The target is tubulin-specific chaperone A from Saccharomycetales.

Target sequence: MPPSTLEIKVNAIKRLTKERGIYAQEVKDQQAQVQALKDQDADVYEIKKQEEVLEEGQRMIPELEDKIATHRQALKEYLETYSGDEDVTEAKELVA

Starting antibody Fv, numbered sequentially along each chain: VH: QVQLQQSGADLVRPGASVKLSCTASGFDLFKQSNHWVKQRPEQGLEWIGRIIPVFGRTKYAPKFQDKATLTADTSSNTAYLQLSSLTSEDTAVYYCGREDDSISWGQGTTLTVSS VL: DIVMTQSQKLMSTSVGDRVSITCKASQIVDDYLAWYQQKPGQSPKPLIYLASTRYTGVPDRFTGSGSGTDFTLTINNVQSDDLADYFCLQVGVSFLTFGAGTKLELK

Here is the predicted structure of the unmutated complex.
């Protein structure tokens, strides 16, 4: 049996939230790497390259946050008209 | 559809290096974690490491830190696993996997290291 | 490190039986637990993700349950085609950890 619409919406939010956490940690690690290179007086072109990587990673965070917000809103609207018999406790917690 | 196509079986000599490939179709490798695992008969699956291509950043299991190198080429949508200083212990099937809802795996590459 | 323990290495069963395969995580992984089926010469095939959600095409007789640290894959009405290795995989962090697997064989 394929997953229900409720399961799909809940699972999407959970996956995106995990992904945001992983990428947030990668941004922190990249910030530390850039700082370590500066502290070591590393080659200026290598520092610039790693700063560009950091900026790209930083842009991904608000993109993920926007996706999460969009999915939360869709789940919230879906719950307003939900008439099934599935347990909605977790779904309600996600949109609280 | 979404697919990972791995390079074909390889037979190499001890001491050599090998570079295994994993080409993505139906999705963009750039913003997804790409994982590699090793499977030997009777020893289960071992995680080698992963790369997040947008960052160029890798993480390796400790036992593979000095054995494996993960890279990605976004222009060819291909991830690579390079194994160095090959020994008979490196004889295994190697899988690449895309991180999605869980992990979707390629078909595997059999590596045989034999003198 | 997160260790995934499958306490049963081998389970013998008969067609039509119900079997339960367990997986225990050494730390909380919430619902980020997957189950895979593998037959000889084949790559692992996904069965369950997020602890209880079946992948498309997986028969209803496969159910996943549990959360946190204790997880179960239940196979109802076992078919001969279900004779395979089954392993769990945690995906809650940026590294992967596999259970050692449980082989399901016919009595």
């Amino acid at each position: 049996m394929p997953p229900s619409t409720l399961e799909i919406k809940v699972n999407a939010i959970k996956r995106l939230t995990k992904e945001r956490g992983i990428y947030a940690q990668e941004v922190k690690d990249q910030q530390a790497q850039v700082q370590a290179l500066k502290d070591q007086d590393a080659d200026v072109y290598e520092i610039k390259k790693q700063e560009e990587v950091l900026e790209e990673g930083q842009r991904m965070i608000p993109e993920l946050e926007d996706k999460i917000a969009t999915h939360r809103q869709a789940l919230k609207e879906y719950l307003e008209t939900y008439s099934g018999d599935e347990d909605v406790t977790e779904a309600k917690e996600l949109v609280a | 559809q979404v697919q990972l196509q791995q390079s074909g079986a390889d037979l190499v000599r001890p001491g050599a290096s090998v570079k295994l490939s994993c080409t993505a179709s139906g999705f963009d490798l750039f913003k997804q974690s790409n994982h590699w695992v090793k499977q030997r008969p009777e020893q289960g699956l071992e995680w080698i490491g992963r790369i997040i291509p947008v960052f160029g950043r890798t993480k390796y299991a400790p036992k593979f830190q000095d054995k494996a190198t993960l890279t990605a080429d976004t222009s060819s949508n291909t991830a690579y696993l390079q194994l160095s200083s090959l020994t008979s212990e490196d004889t295994a099937v190697y899988y690449c996997g895309r991180e999605d809802d869980s992990i979707s795996w390629g078909q595997g590459t059999t590596l045989t290291v034999s003198s | 490190d997160i260790v995934m323990t499958q306490s049963q290495k081998l389970m013998s069963t008969s067609v039509g039986d119900r079997v339960s395969i367990t997986c225990k995580a050494s730390q909380i992984v919430d619902d980020y637990l997957a189950w895979y089926q593998q037959k000889p010469g084949q790559s692992p095939k996904p069965l369950i993700y997020l602890a209880s959600t079946r992948y498309t095409g997986v028969p209803d007789r496969f159910t996943g349950s549990g959360s946190g640290t204790d997880f179960t894959l239940t196979i109802n009405n076992v078919q001969s085609d279900d004779l395979a290795d089954y392993f769990c995989l945690q995906v809650g962090v940026s590294f992967l950890t596999f259970g050692a697997g449980t082989k399901l064989e016919l009595k």

All structures here are computer predictions, and every outcome is computed from their interfaces rather than measured.

## Round 1

Q: What does heavy-chain I52V do?

A: The modelled interface is about as good as before, so the starting design remains the parent. In CDR-H2, isoleucine packs against target Y23 and E26. The shorter valine reaches only Y23, at no evident cost here.

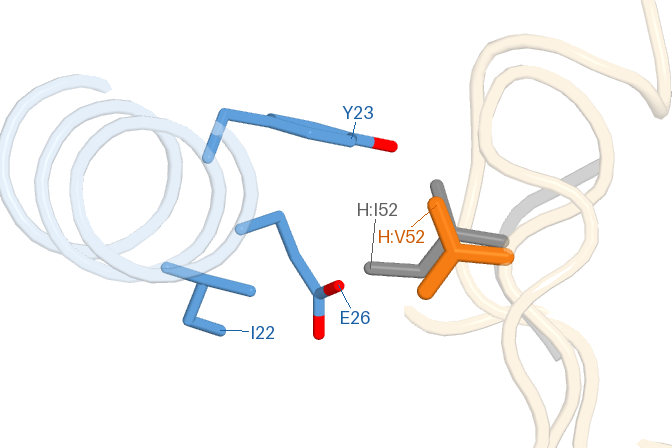
Heavy-chain I52V beside target I22, Y23 and E26, with the old side chain gray, the new one orange and target residues blue. Each close-up shows one of several predicted models, with close polar atoms joined by dashes; the text counts only contacts that most of the models share.

## Round 2

Q: How does light-chain Y32W fare?

A: It is expected to help and enters the parent. This CDR-L1 tyrosine hydrogen-bonds to the backbone of target K14 and rests against K18. Tryptophan gives up the bond but packs against both lysines, whose long hydrocarbon stems probably suit its broader ring.

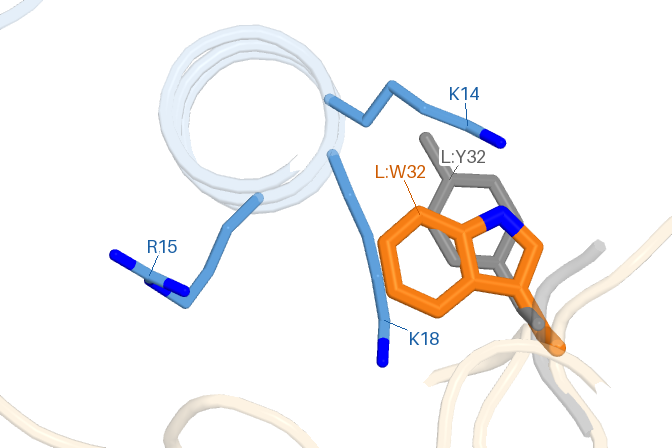
Light-chain Y32W with target K14, R15 and K18.

## Round 3

Q: What follows from heavy-chain V54L?

A: The modelled interface improves, and the change is kept. Valine in CDR-H2 touches target E56 and M60, while leucine touches only E56. The benefit may come through its neighbors: heavy-chain K31 gains a salt bridge to target E56, and heavy-chain R57 bonds to the backbone of target E26, although heavy-chain F55 leaves target V27.

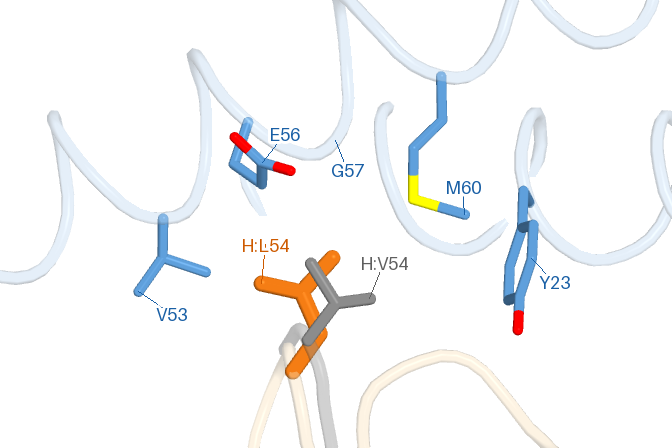
Heavy-chain V54L among target Y23, V53, E56, G57 and M60.

## Round 4

Q: Does light-chain V91D make a difference?

A: Little difference is predicted, and the parent stays. Either residue at this CDR-L3 position hydrogen-bonds to target K18 through its own backbone. Aspartate forms no salt bridge with that lysine, so its charge appears to go unused.

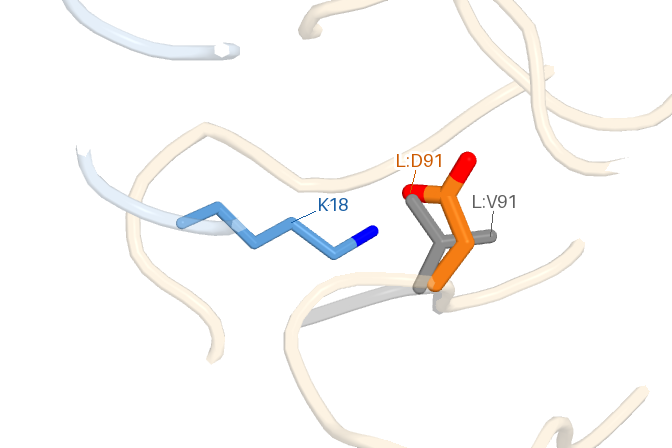
Light-chain V91D next to target K18.

## Round 5

Q: What happens with heavy-chain R57H?

A: The modelled interface holds level, and arginine stays. In CDR-H2, it forms a salt bridge with target E26 and hydrogen bonds with Q30, Q33 and the E26 backbone. Histidine loses the bridge and the reach to Q33, but bonds to E26 and Q30 and packs against them and D29, which may compensate.

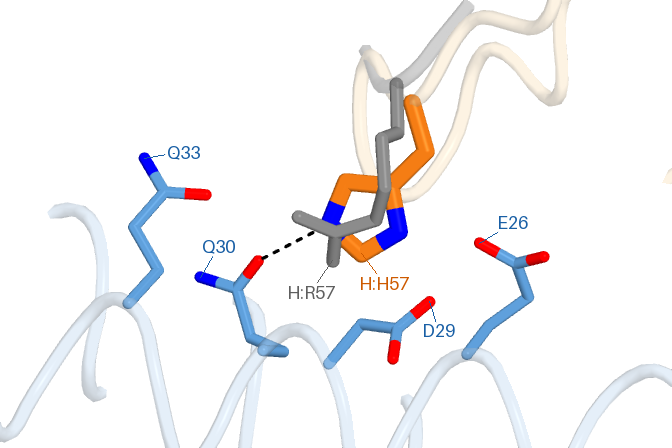
Heavy-chain R57H with target E26, D29, Q30 and Q33.

## Round 6

Q: How do heavy-chain Q32G and S33I fare together?

A: They are expected neither to help nor to hurt, and are not kept. Both original CDR-H1 residues only graze target Y23. Isoleucine adds packing against target I22, but heavy-chain K31 loses its salt bridge to target E56, so gains and losses may cancel.

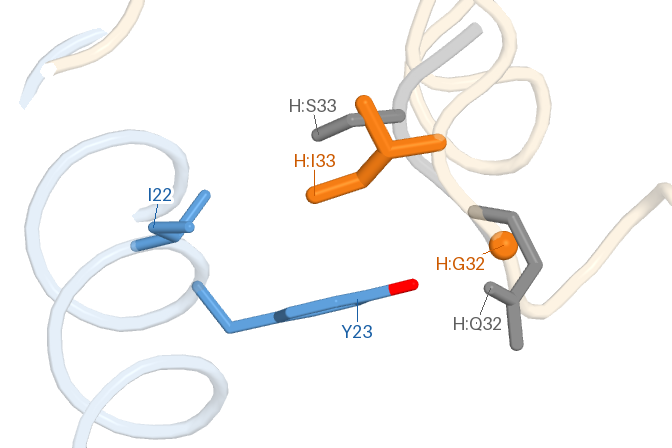
Heavy-chain Q32G and S33I near target I22 and Y23.

## Round 7

Q: What comes of heavy-chain F30K with K31R?

A: The modelled interface improves, and both changes join the parent. In CDR-H1, F30 has no lasting contact, whereas K30 forms a salt bridge with target E56. R31 keeps the old lysine's contacts with target Y23, E56 and M60 and also bridges to E63. Positive charge plausibly suits this acidic patch, though neither change is tested alone.

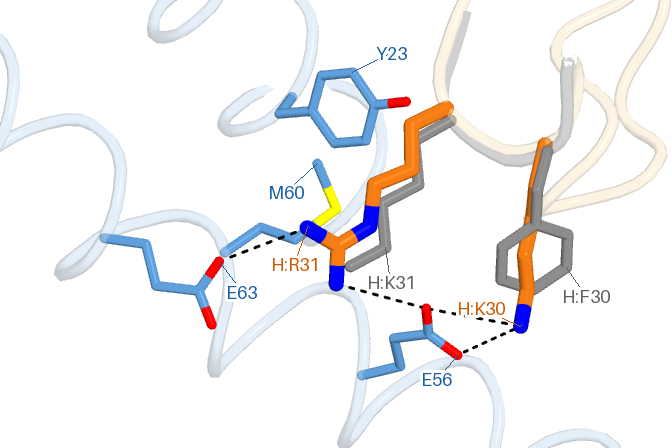
Heavy-chain F30K and K31R with target Y23, E56, M60 and E63.

## Round 8

Q: What does heavy-chain Q32G do by itself?

A: It is expected to hurt, so glutamine stays. Where glutamine only brushes target Y23, glycine makes a backbone hydrogen bond to it. However, heavy-chain R31 loses its own bond to Y23 and its salt bridges to target E56 and E63. Glycine may let the loop settle differently, at its neighbor's expense.

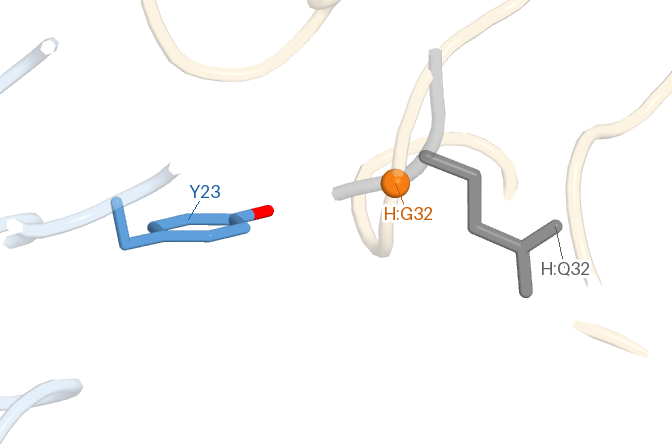
Heavy-chain Q32G beside target Y23.

## Round 9

Q: What is the effect of heavy-chain K30D with light-chain Y49W?

A: The modelled interface deteriorates sharply, and both are dropped. Aspartate loses the salt bridge to target E56 and brings negative charge toward an acidic patch. The framework tryptophan packs against target N11 as tyrosine does, while light-chain T53 loses target P3. Charge reversal is a likely cause, but is not isolated.

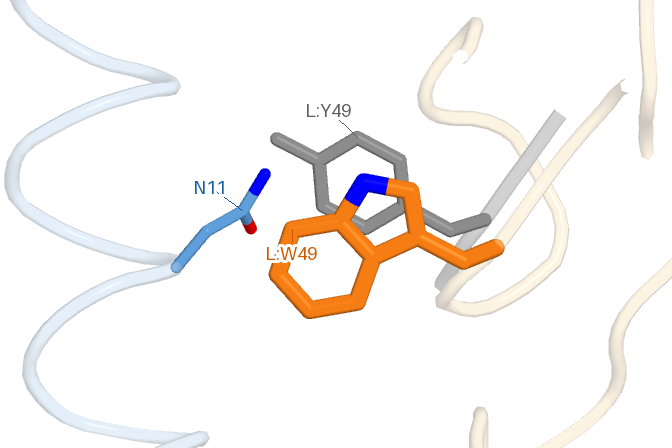
Light-chain Y49W beside target N11.

## Round 10

Q: How does heavy-chain R57K fare with light-chain Y49F?

A: The pair is expected to hurt greatly, so the parent stands. Lysine keeps a salt bridge to target E26 but loses arginine's hydrogen bonds, and heavy-chain R50 loses its bridge to E26. Phenylalanine still touches target N11. The thinner polar network may be responsible, though both large setbacks so far also replace light-chain Y49.

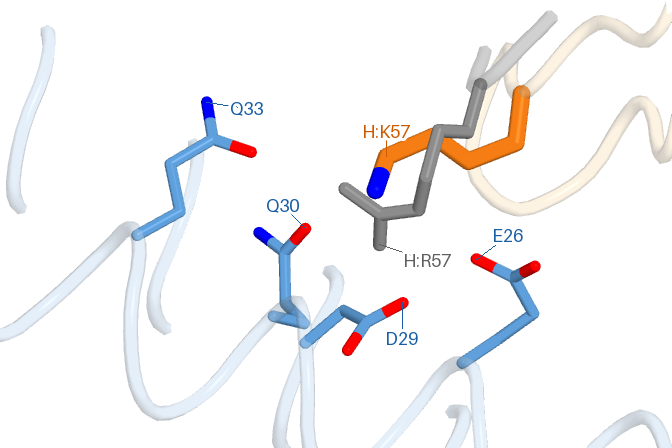
Heavy-chain R57K with target E26, D29, Q30 and Q33.

## Round 11

Q: What does heavy-chain I52V do in the current parent?

A: This time the modelled interface deteriorates, and isoleucine stays. Valine holds target E26 but loses Y23, and light-chain T53 slips off target P3. Valine falls short of spanning Y23 and E26 in both rounds, so its cost seems to depend on the surrounding design.

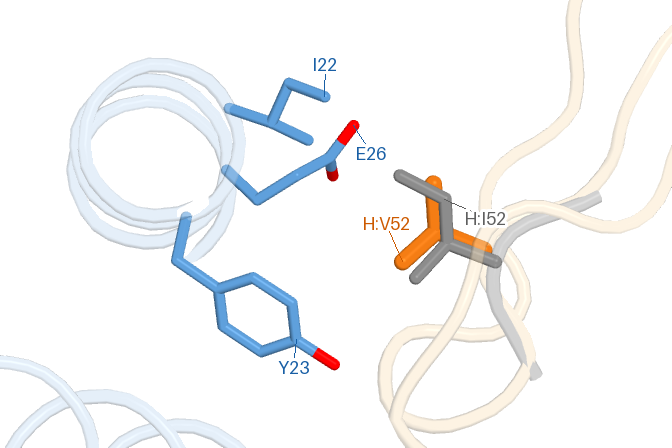
Heavy-chain I52V with target I22, Y23 and E26.

## Round 12

Q: What happens with light-chain L50W and T53H?

A: They are expected to hurt badly and are discarded. In CDR-L2, leucine packs against target N11, while threonine hydrogen-bonds to N11 and touches P3. Neither replacement keeps a stable contact. The rings may be too bulky here, though their separate effects are unknown.

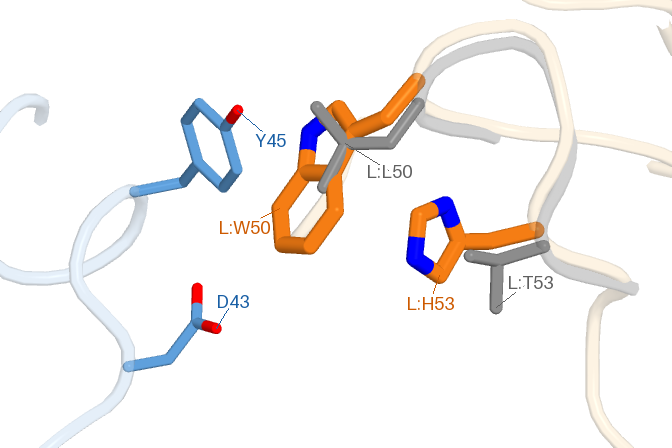
Light-chain L50W and T53H with target D43 and Y45, the old binder laid onto the new pose.

## Round 13

Q: How does light-chain T53N compare with the parent?

A: The modelled interface deteriorates, so threonine remains. Asparagine preserves the hydrogen bond to target N11 but not the packing against P3, and light-chain Y49 loses N11. Threonine's compact, branched shape may matter alongside its bond.

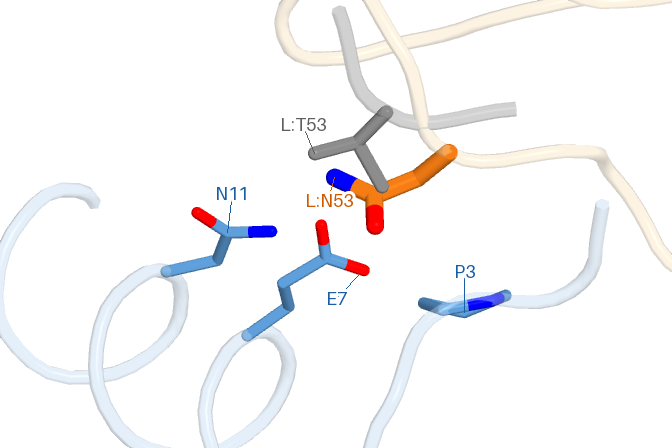
Light-chain T53N near target P3, E7 and N11.

## Round 14

Q: What comes of heavy-chain D101L?

A: It is expected to hurt and is left out. This CDR-H3 aspartate only skims target R15 in the parent, while leucine packs against both N11 and R15. The added contact probably cannot make up for removing a negative charge beside arginine.

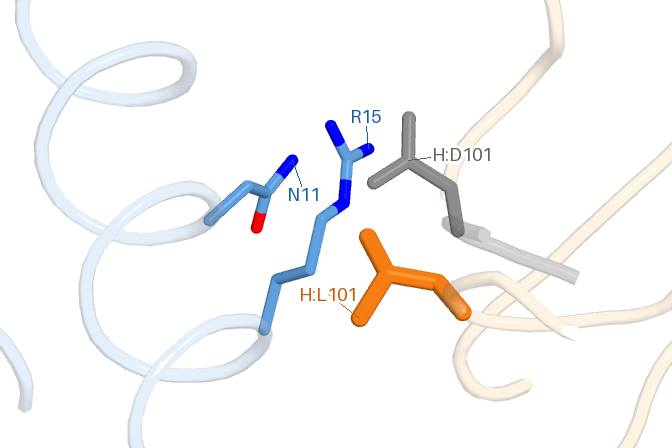
Heavy-chain D101L with target N11 and R15.

## Round 15

Q: What follows from heavy-chain F55W?

A: The modelled interface deteriorates, and phenylalanine stays. In CDR-H2, it nestles among target Y23, E26, Q30, V53 and G57. Tryptophan leaves Y23 and Q30, reaches V27, E56 and M60, and bonds to the V53 backbone. Heavy-chain R31 meanwhile loses target Y23, M60 and its bridge to E56, suggesting that the larger ring displaces it.

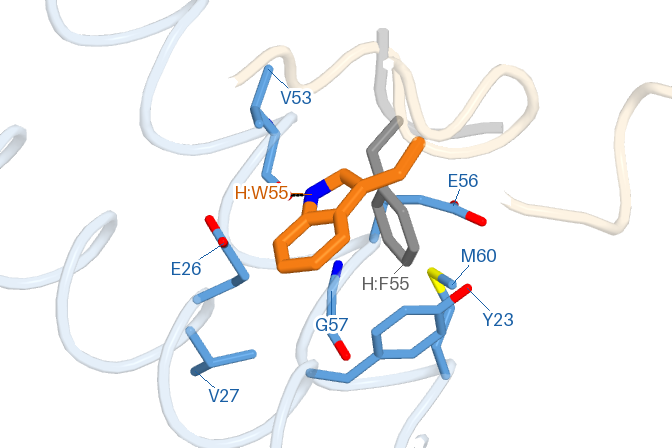
Heavy-chain F55W with target Y23, E26, V27, V53, E56, G57 and M60, the old binder laid onto the new pose.

## Round 16

Q: Does light-chain V91P make a difference?

A: It is expected to hurt, so valine remains. The backbone hydrogen bond to target K18 survives, and the contacts do not explain the result. Proline may constrain CDR-L3 in a way that valine and aspartate do not.

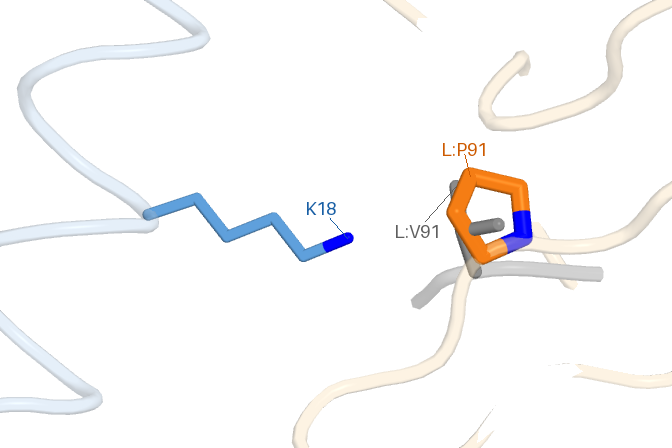
Light-chain V91P beside target K18.

## Round 17

Q: What is the effect of heavy-chain R31I?

A: The modelled interface deteriorates, and arginine is retained. Isoleucine preserves the backbone bond to target Y23 and the packing against M60, but cannot form the salt bridges to E56 and E63. This points to charge as an important part of arginine's contribution.

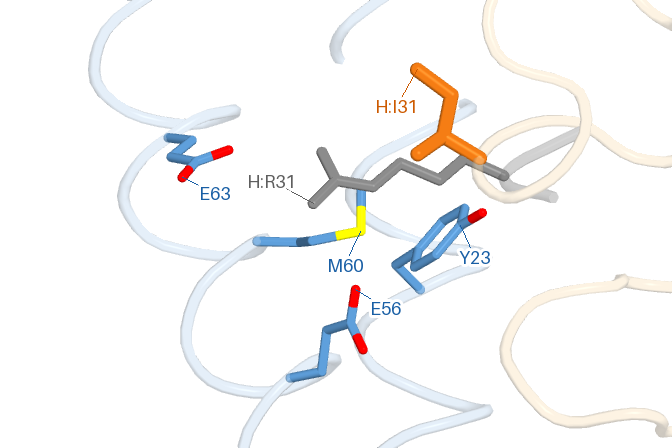
Heavy-chain R31I with target Y23, E56, M60 and E63.

## Round 18

Q: How do heavy-chain L29I and N34M fare together?

A: They are expected to help, and both enter the parent. Neither CDR-H1 position has a lasting target contact before or after, so contacts offer no explanation. One or both changes may support the loop's shape from within.

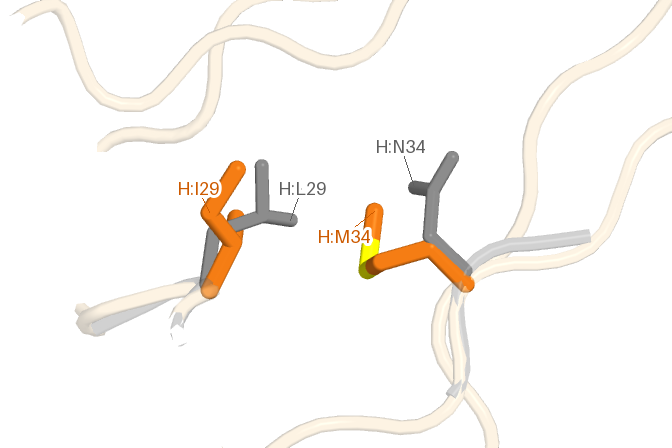
Heavy-chain L29I and N34M, with no target residue close enough to draw.

## The resulting design

The best design overall carries heavy-chain L29I, F30K, K31R, N34M and V54L, plus light-chain Y32W. Its modelled interface is confidently predicted and far better than the starting one.

Final sequence: VH: QVQLQQSGADLVRPGASVKLSCTASGFDIKRQSMHWVKQRPEQGLEWIGRIIPLFGRTKYAPKFQDKATLTADTSSNTAYLQLSSLTSEDTAVYYCGREDDSISWGQGTTLTVSS VL: DIVMTQSQKLMSTSVGDRVSITCKASQIVDDWLAWYQQKPGQSPKPLIYLASTRYTGVPDRFTGSGSGTDFTLTINNVQSDDLADYFCLQVGVSFLTFGAGTKLELK

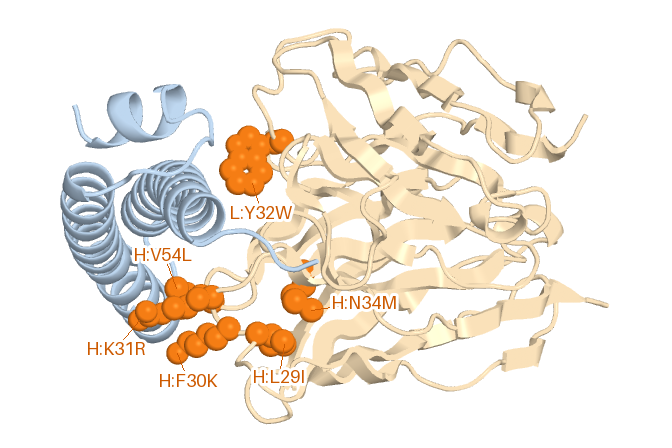
The whole final complex, with the target pale blue, the binder pale orange and side chains that differ from the start as orange spheres.

## What this target wants

The predictions favor matching charge on both sides of a largely helical site. On the acidic side, heavy-chain K30 and R31 meet target E56, with R31 also reaching E63, while heavy-chain R50 and R57 meet target E26. Histidine is tolerated in place of R57. On the basic side, heavy-chain E99 and D101 and light-chain D31 pair with target K18, R15 and K14, respectively.

For packing, they favor hydrophobic heavy-chain I52, L54 and F55 around target Y23, E26 and V53, and the broad ring of light-chain W32 across target K14 and K18. Near target N11, light-chain Y49, L50 and T53 are best left in place. Heavy-chain I29 and M34 are favored as a pair, without direct contact.

The predictions argue against hydrophobic replacements for heavy-chain R31 or D101, shortening heavy-chain I52, enlarging heavy-chain F55, glycine alone at heavy-chain 32 and proline at light-chain 91. Heavy-chain K30D, heavy-chain R57K and bulky rings in CDR-L2 are also suspect, though tested only in pairs. Extra contact is a poor guide when it comes at the cost of a well-placed charge.